A single glutamate stands out on this target: an acidic side chain on a helix, ringed by tyrosine, alanine and threonine. The target is a peptidoglycan-binding protein from Cyanophyceae, and the binder is a 63-residue chain of three helices. The structures and outcomes here are all computed; nothing has been measured, so read every binding effect as a model's prediction rather than a laboratory result.

Target sequence: MVYSLSQFKAVLNGLGYNLGPDGHGGNYGNLLDSYTQAAIYEFQTEHRLPSTGVLDSATIEKARQLVRNLQHSLNLAVNAQLPVNEFYGVNTVKAVMQFQKTYDLPITGIAGYAVRKCLDNIVKQQLRQQLNSQRVSV

Starting binder sequence: SEEEIEEARKDLRDVKARKRAMYEEMKKRIRAKGDTPESRALIAAIDYRTTMVNNMTLEQFLQ

Folding the sequences together gives this model.
């Protein structure tokens, strides 16, 4: 429903944002340090949100949308059977690793730029194929 | 393939350039709000991000 700071940090890490020297392995606590604040600023700027540097409601909603889209795309691309719950948890990490393995990408569980670009292309291709099959069947 | 590798290198260059420009704009906006211990710490954290982008390898980019 609403992210804790720790849950939001998991989303940022999962989407490939750098949370400082310990980020990808260690910066999951509820502490709003300067590295986390810089990552929030970057996320807000990149998505054209008010640049508050804090986890406000607009920032949470955008992050939920991105995770929801990721989970849905993973279900389509590799039949991951994820609950579309908007949390970047262990099941989402596993599903990203499954996608990465399937498409011969480094298996990190992190859906960074390259992973999301590849995933979007795969989903677009599947949707085009489905639409073409509907036209043929008429 | 060599074509796929070259496309990835171009993507990396484009991402680096975009992030560098974004980080400079972020620092400009933060400085405009005033010079405080908090804003200096935030600017230093953004400078860390610039260093990470400058040193990003193709392998890291593709993760």
């Amino acid at each position: 429903m609403v992210y804790s700071l720790s849950q939001f940090k998991a989303v940022l890490n999962g989407l490939g944002y750098n949370l400082g020297p310990d980020g990808h392995g260690g910066n999951y606590g509820n502490l709003l340090d300067s590295y986390t604040q810089a990552a929030i600023y970057e996320f807000q700027t990149e998505h054209r949100l008010p640049s508050t540097g804090v986890l406000d409601s607009a920032t949470i909603e955008k992050a939920r949308q991105l995770v929801r889209n990721l989970q849905h795309s993973l279900n389509l691309a590799v039949n991951a059977q994820l609950p579309v719950n908007e949390f970047y948890g262990v099941n989402t990490v596993k599903a990203v690793m499954q996608f990465q393995k399937t498409y011969d990408l480094p298996i990190t569980g992190i859906a960074g730029y390259a992973v999301r670009k590849c995933l979007d292309n795969i989903v677009k291709q599947q949707l085009r194929q489905q639409l073409n099959s509907q036209r043929v069947s008429v | 393939s060599e074509e796929e590798i070259e496309e990835a290198r171009k993507d990396l260059r484009d991402v680096k350039a975009r992030k560098r420009a974004m980080y400079e704009e972020m620092k400009k906006r933060i400085r405009a709000k005033g010079d405080t211990p908090e804003s200096r710490a935030l600017i230093a954290a953004i400078d860390y991000r610039t260093t990470m982008v400058n040193n990003m390898t193709l392998e890291q980019f593709l993760q």

That glutamate is the target's E42. In the starting design, the binder's K19 and R49 form salt bridges with it, Y23 hydrogen-bonds to it, and M22 and M26 pack against it. Around this center, binder residues L42, A45 and Y48 on helix 2 cover the target's Q37, A38, S34, Y35, G20 and P21. At the other edge, D11 pairs with the target's K117, while V15 and F61 lie against its Y113.

## Trial 1: M22→F with F61→Y

On the binder's helix 1, M22 packs on the target's E42, T45 and E46; on helix 3, F61 packs on Y113. Sort this double replacement into one of three bins: stronger binder, weaker binder, or no change.

Weaker binder, by a large predicted margin, so the starting design remains the best design so far. The model gives no reliable placement for the variant, so its new contacts cannot be read, and the blame cannot be divided between the two replacements.

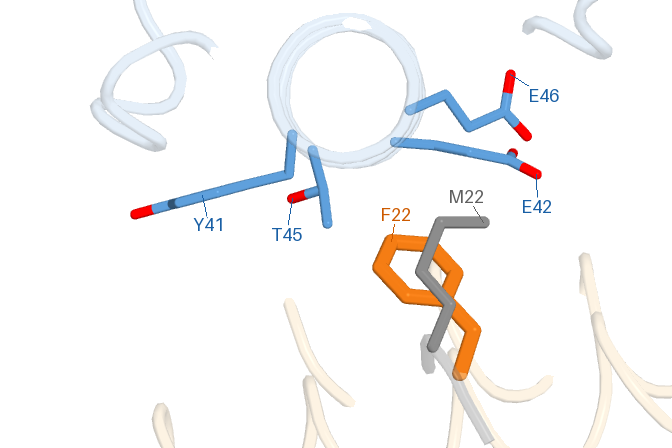
Close-up of M22→F, with the old side chain in gray, the new one in orange and target residues Y41, E42, T45 and E46 in blue. Here and below, any dashes link polar atoms that lie close in one sampled model; the text follows the consensus of the predictions, so the two can differ.

## Trial 2: Y48→Q

Y48, on the binder's helix 2, packs on the target's G20, P21 and Y35. Does replacing it with glutamine make the binder–target association less stable?

Yes, the association is predicted to become less stable, and the replacement is dropped. Q48 keeps only P21. Nearby, the binder's M52 gains N18 while R49 stops packing on it. A likely reason is that glutamine lacks the broad aromatic face that tyrosine lays over this surface.

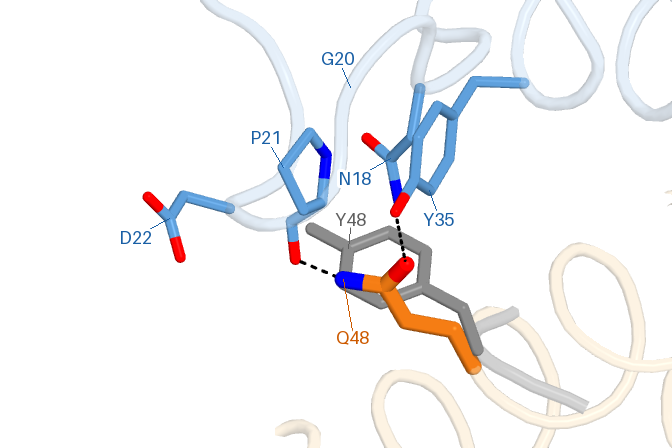
Close-up of Y48→Q with target residues N18, G20, P21, D22 and Y35.

## Trial 3: L42→P with A45→F

Both positions lie on helix 2. L42 packs on the target's Q37, A38 and Y41, and A45 on S34 and Y35. Relative to the best design so far, is the double variant a tighter or a looser binder of the target?

Looser, and by a wide margin in the prediction; the best design so far is kept. No trustworthy pose emerges, so there are no new contacts to compare. Proline tends to disrupt helices, which may contribute, but the pair does not show how much each replacement matters.

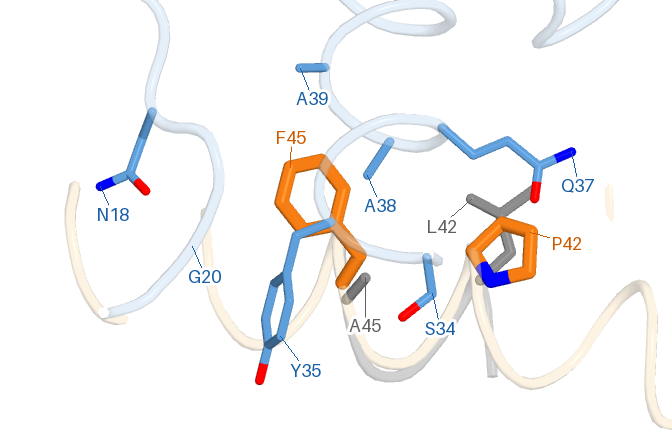
Close-up of A45→F and L42→P, laid onto the earlier design's pose, with target residues N18, G20, S34, Y35, Q37, A38 and A39.

## Trial 4: L42→F

Here L42 changes alone, from the leucine that packs on the target's Q37, A38 and Y41 to a larger, aromatic phenylalanine. Is the variant worth pursuing for binding?

No, it is predicted to bind worse, and leucine stays. Yet F42 packs on the same three target residues, so the contacts do not explain the loss. The bulkier ring may simply fit less well, but that is only a guess.

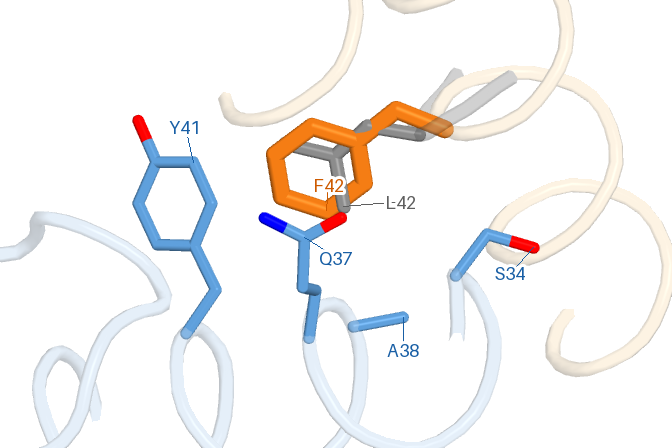
Close-up of L42→F with target residues S34, Q37, A38 and Y41.

## Trial 5: K19→L

K19, on helix 1, forms a salt bridge with the target's E42. Explain what replacing it with leucine does to the binding of the binder.

It impairs binding, according to the model, and the best design so far keeps its lysine. L19 makes only slight contact with E42. The probable reason is charge: leucine is neutral and cannot pair with the acidic glutamate.

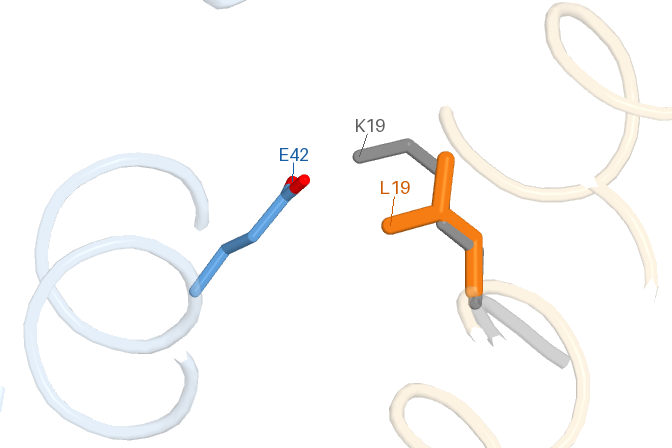
Close-up of K19→L with target residue E42.

## Trial 6: L62→Y

L62 sits on helix 3, near the binder's C-terminal end, and only grazes the target's P106 and A114. Sort its replacement by tyrosine into one of three bins: stronger binder, weaker binder, or no change.

Stronger binder, the model predicts, and Y62 is carried forward in a new best design so far. Y62 packs on A114 and C118, and its neighbor F61 now reaches A114 as well. The larger aromatic side chain probably covers surface that leucine left mostly untouched.

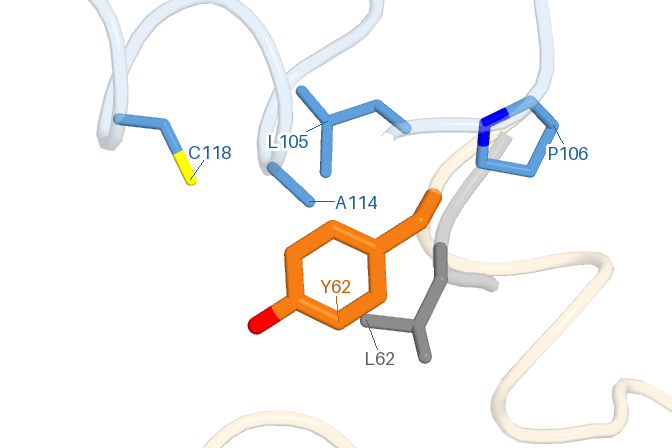
Close-up of L62→Y with target residues L105, P106, A114 and C118.

## Trial 7: M22→L with R49→L

M22 packs on the target's E42, T45 and E46. R49, on helix 2, does more: it forms a salt bridge with E42, hydrogen-bonds to the backbone of N18, and packs on N18, A38 and A39. Does this double replacement make the association less stable?

No, the association is predicted to become more stable, and both leucines are carried forward. L22 keeps all three of its partners. L49 keeps only N18, while the binder's Y48 gains N18. K19 and Y23 still engage E42, which may be why losing one salt bridge is tolerated. Which leucine helps, or whether both do, is not settled.

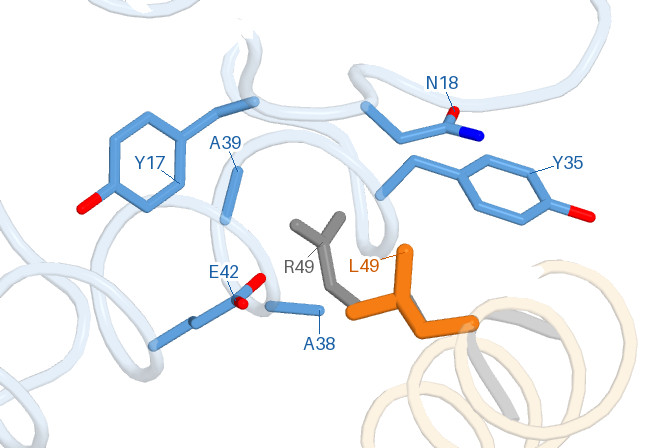
Close-up of R49→L with target residues Y17, N18, Y35, A38, A39 and E42.

## Trial 8: R18→Y with Y23→M

Both residues are on helix 1. R18 touches the target's Y113 only lightly; Y23 hydrogen-bonds to E42 and packs on it. Relative to the best design so far, is this variant a tighter or a looser binder?

Looser, with a large predicted drop, so neither replacement is kept. Y18 packs on E46, and M23 still packs on E42 but without the hydrogen bond, which methionine's side chain is poorly suited to replace. Elsewhere, L22 loses E42 and Y48 loses N18, while L49 gains A38. The two replacements' shares remain unknown.

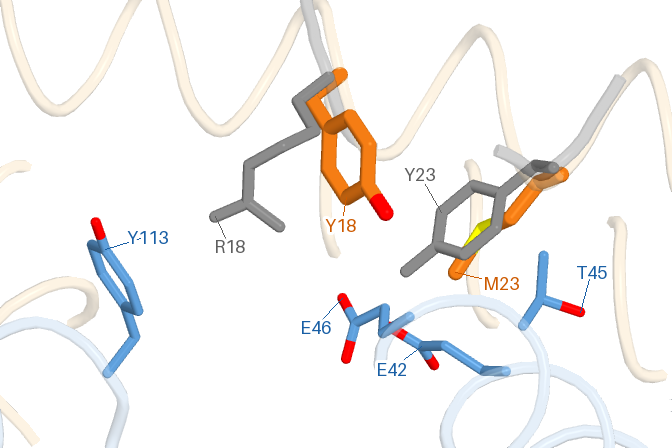
Close-up of Y23→M and R18→Y with target residues E42, T45, E46 and Y113.

## Trial 9: I30→F with L49→I

I30, on helix 1, packs on the target's Y41. L49, on helix 2, packs on N18. Is the variant with both replacements worth pursuing for binding?

No, it is predicted to bind far worse, and the best design so far stands. F30 still packs on Y41 and I49 still packs on N18; the one recorded loss is Y48's contact with N18. That seems too little to account for so large a drop, so the cause stays open.

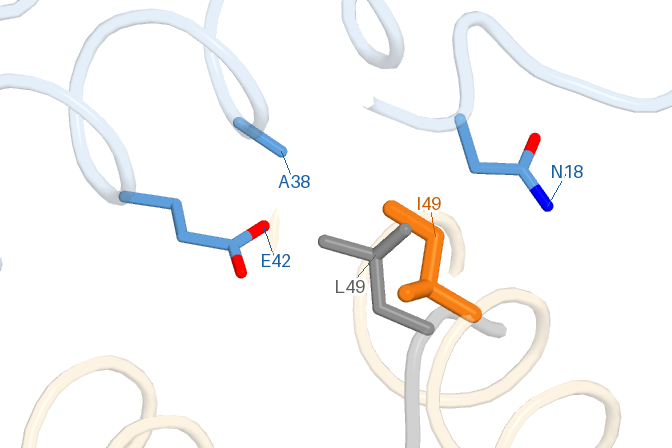
Close-up of L49→I with target residues N18, A38 and E42.

## Trial 10: K19→R with M26→R

K19 holds its salt bridge with the target's E42. M26, one helix 1 position that packs on Y41, E42 and T45, is uncharged. Explain what turning both into arginine does to binding.

It impairs binding severely in the prediction, and both original residues stay. The variant has no dependable pose, so its contacts are unknown. Arginine preserves the positive charge at 19 but puts a new charge at 26, where methionine was packing; that is a plausible problem, not a demonstrated one.

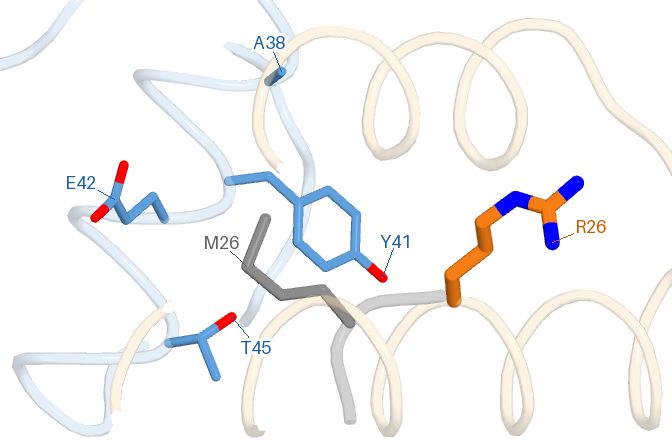
Close-up of M26→R, laid onto the earlier design's pose, with target residues A38, Y41, E42 and T45.

## Trial 11: M26→E with A41→N

M26 again packs on the target's Y41, E42 and T45, while A41, on helix 2, just brushes S34. Sort this pair of replacements: stronger binder, weaker binder, or no change?

Weaker binder, and markedly so by prediction; the best design so far is unchanged. E26 keeps only Y41, N41 still just brushes S34, and Y48 loses N18. Placing a negative side chain near the target's own negative E42 is probably unfavorable, though N41 may also play a part.

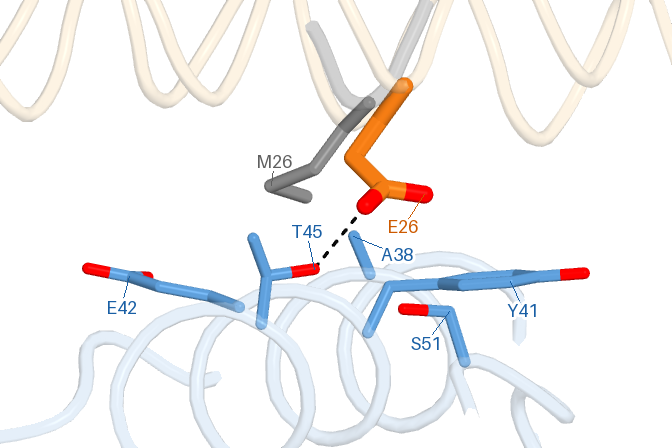
Close-up of M26→E with target residues A38, Y41, E42, T45 and S51.

## Trial 12: K33→F

K33, toward the end of helix 1, makes only light contact with the target's Y41 and S51. Does phenylalanine here make the association less stable?

Yes, it is expected to be less stable, so lysine remains. F33 has no lasting contact with the target. A likely reading is that a hydrophobic ring gains little where it finds no surface to pack against.

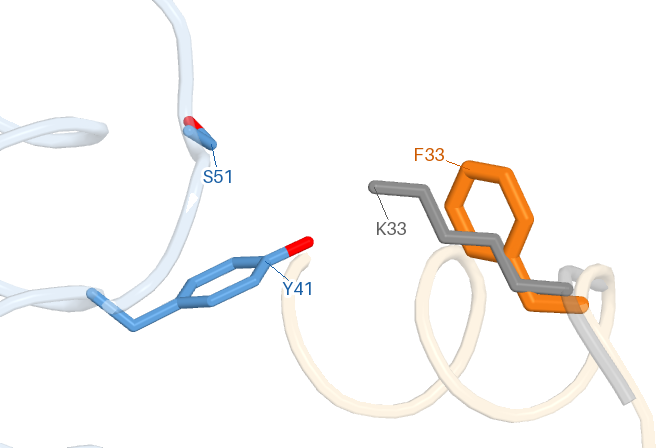
Close-up of K33→F with target residues Y41 and S51.

## Trial 13: I43→V

I43 is on helix 2 but has no steady contact with the target. Relative to the best design so far, is the valine variant a tighter or a looser binder?

Neither; predicted affinity is about the same, and the best design so far keeps isoleucine. V43 does not contact the target steadily either. The replacement is a small one between two similar hydrophobic side chains, away from the contacts, which fits the lack of effect.

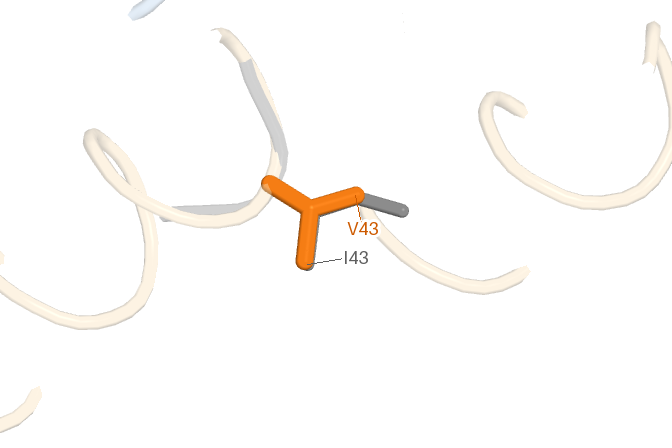
Close-up of I43→V, with no target residue close enough to be drawn.

## Trial 14: K33→A with A45→M

K33 lightly touches the target's Y41 and S51; A45 packs on S34 and Y35. Is this double variant worth pursuing for binding?

No, it is predicted to bind much worse, and it is set aside. A33 makes no steady contact. M45 packs on Y35 and A38 but gives up S34, and Y48 loses N18, G20 and P21. The longer side chain at 45 may be disturbing its neighbor Y48, though the pair leaves this unproven.

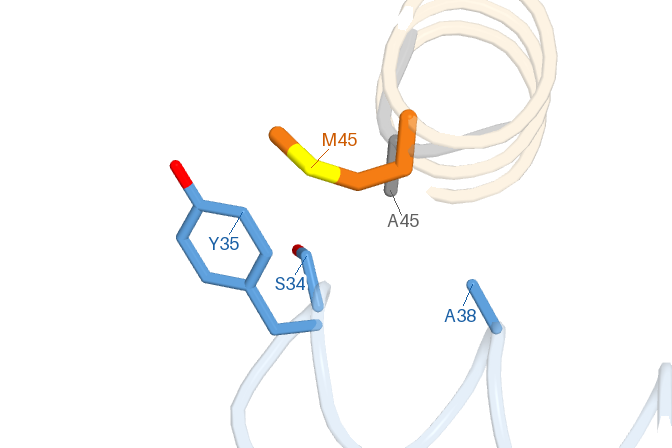
Close-up of A45→M with target residues S34, Y35 and A38.

## Trial 15: D11→E with Y48→R

D11, near the start of helix 1, forms a salt bridge with the target's K117. Y48 packs on N18, G20, P21 and Y35. Explain what this double replacement does to the binding of the binder.

It impairs binding strongly, the model predicts, and the best design so far is retained. E11 keeps the salt bridge. R48 hydrogen-bonds to Y35 and packs on it but loses N18, G20 and P21, with M52 picking up N18. The lost aromatic packing at 48 is the likelier cause, though not an isolated one.

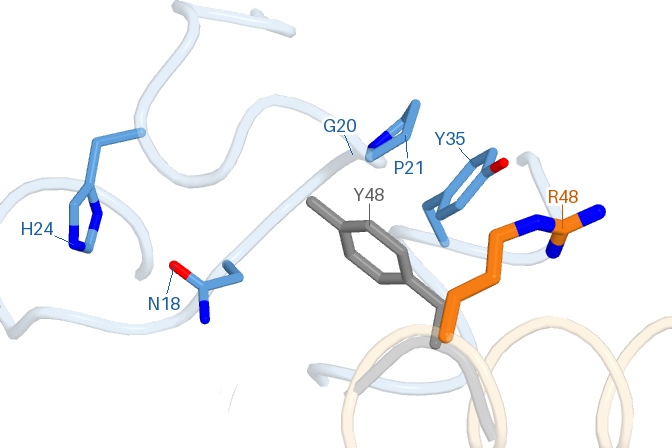
Close-up of Y48→R with target residues N18, G20, P21, H24 and Y35.

## Trial 16: V15→F

V15, on helix 1, packs on the target's Y113. Sort its replacement by phenylalanine: stronger binder, weaker binder, or no change?

Stronger binder, by prediction, and F15 enters the new best design so far. It still packs on Y113, and K19 adds a salt bridge with E46. The larger aromatic side chain probably offers Y113 more surface than valine can.

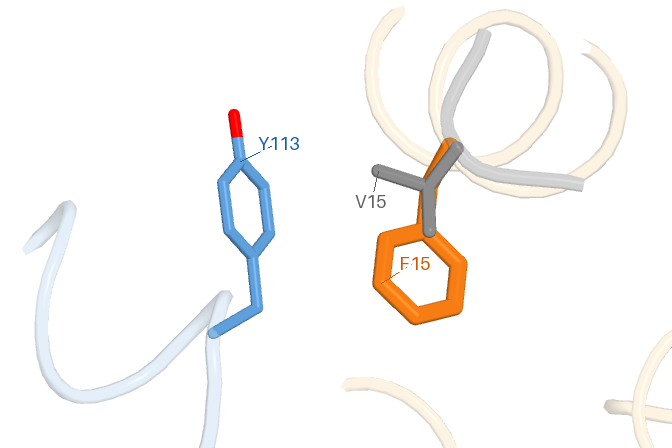
Close-up of V15→F with target residue Y113.

## Trial 17: L42→Q

In the current design, L42 packs on the target's Q37 and A38. Does glutamine in its place make the association less stable?

Yes, less stable in the prediction, and leucine stays. Q42 has no steady contact with the target, although Y62 gains L105. Glutamine's polar side chain is probably a poorer packing partner here than leucine's hydrophobic one.

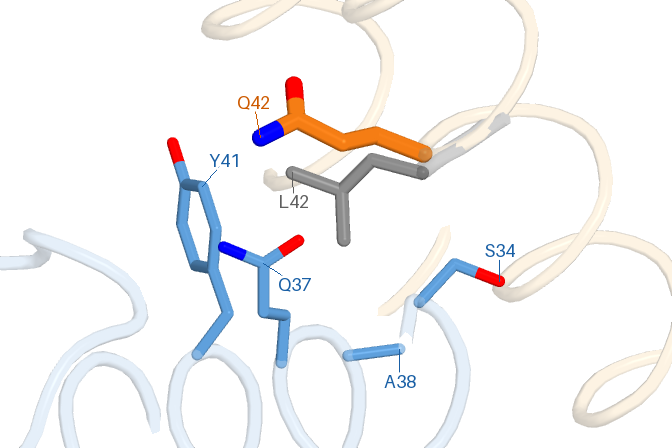
Close-up of L42→Q with target residues S34, Q37, A38 and Y41.

## What this target wants from a binder

The overall best is the design from trial 16, carrying V15→F, M22→L, R49→L and L62→Y. It is predicted to bind far better than the start.

Final binder sequence: SEEEIEEARKDLRDFKARKRALYEEMKKRIRAKGDTPESRALIAAIDYLTTMVNNMTLEQFYQ

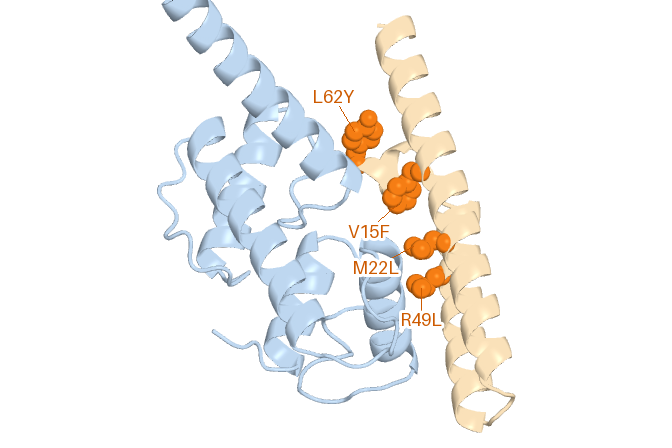
The whole final complex, with the target in pale blue, the binder in pale orange and the side chains that differ from the start as orange spheres.

The predictions favor a positive charge facing the target's E42: K19 supplies it, and losing it alone costs binding. Y23 adds a hydrogen bond to the same glutamate, though its replacement was tried only alongside another. Position 26 seems to want an uncharged side chain, since both charged versions fare badly, each in a pair.

On helix 2, leucine suits position 42 better than phenylalanine or glutamine, each tried alone. Tyrosine suits position 48, where it spreads over N18, G20, P21 and Y35. Small alanine at 45 looks preferable to bulkier residues, with the doubt that paired replacements leave. Leucines at 22 and 49 work together, but their separate merits are unknown.

Toward the target's Y113 and A114, larger aromatic side chains are favored: F15 and Y62 each help on their own. What to avoid, then, is removing the charge at 19, trading away the aromatic ring at 48, or adding a hydrophobic ring at 33, where it finds nothing to hold.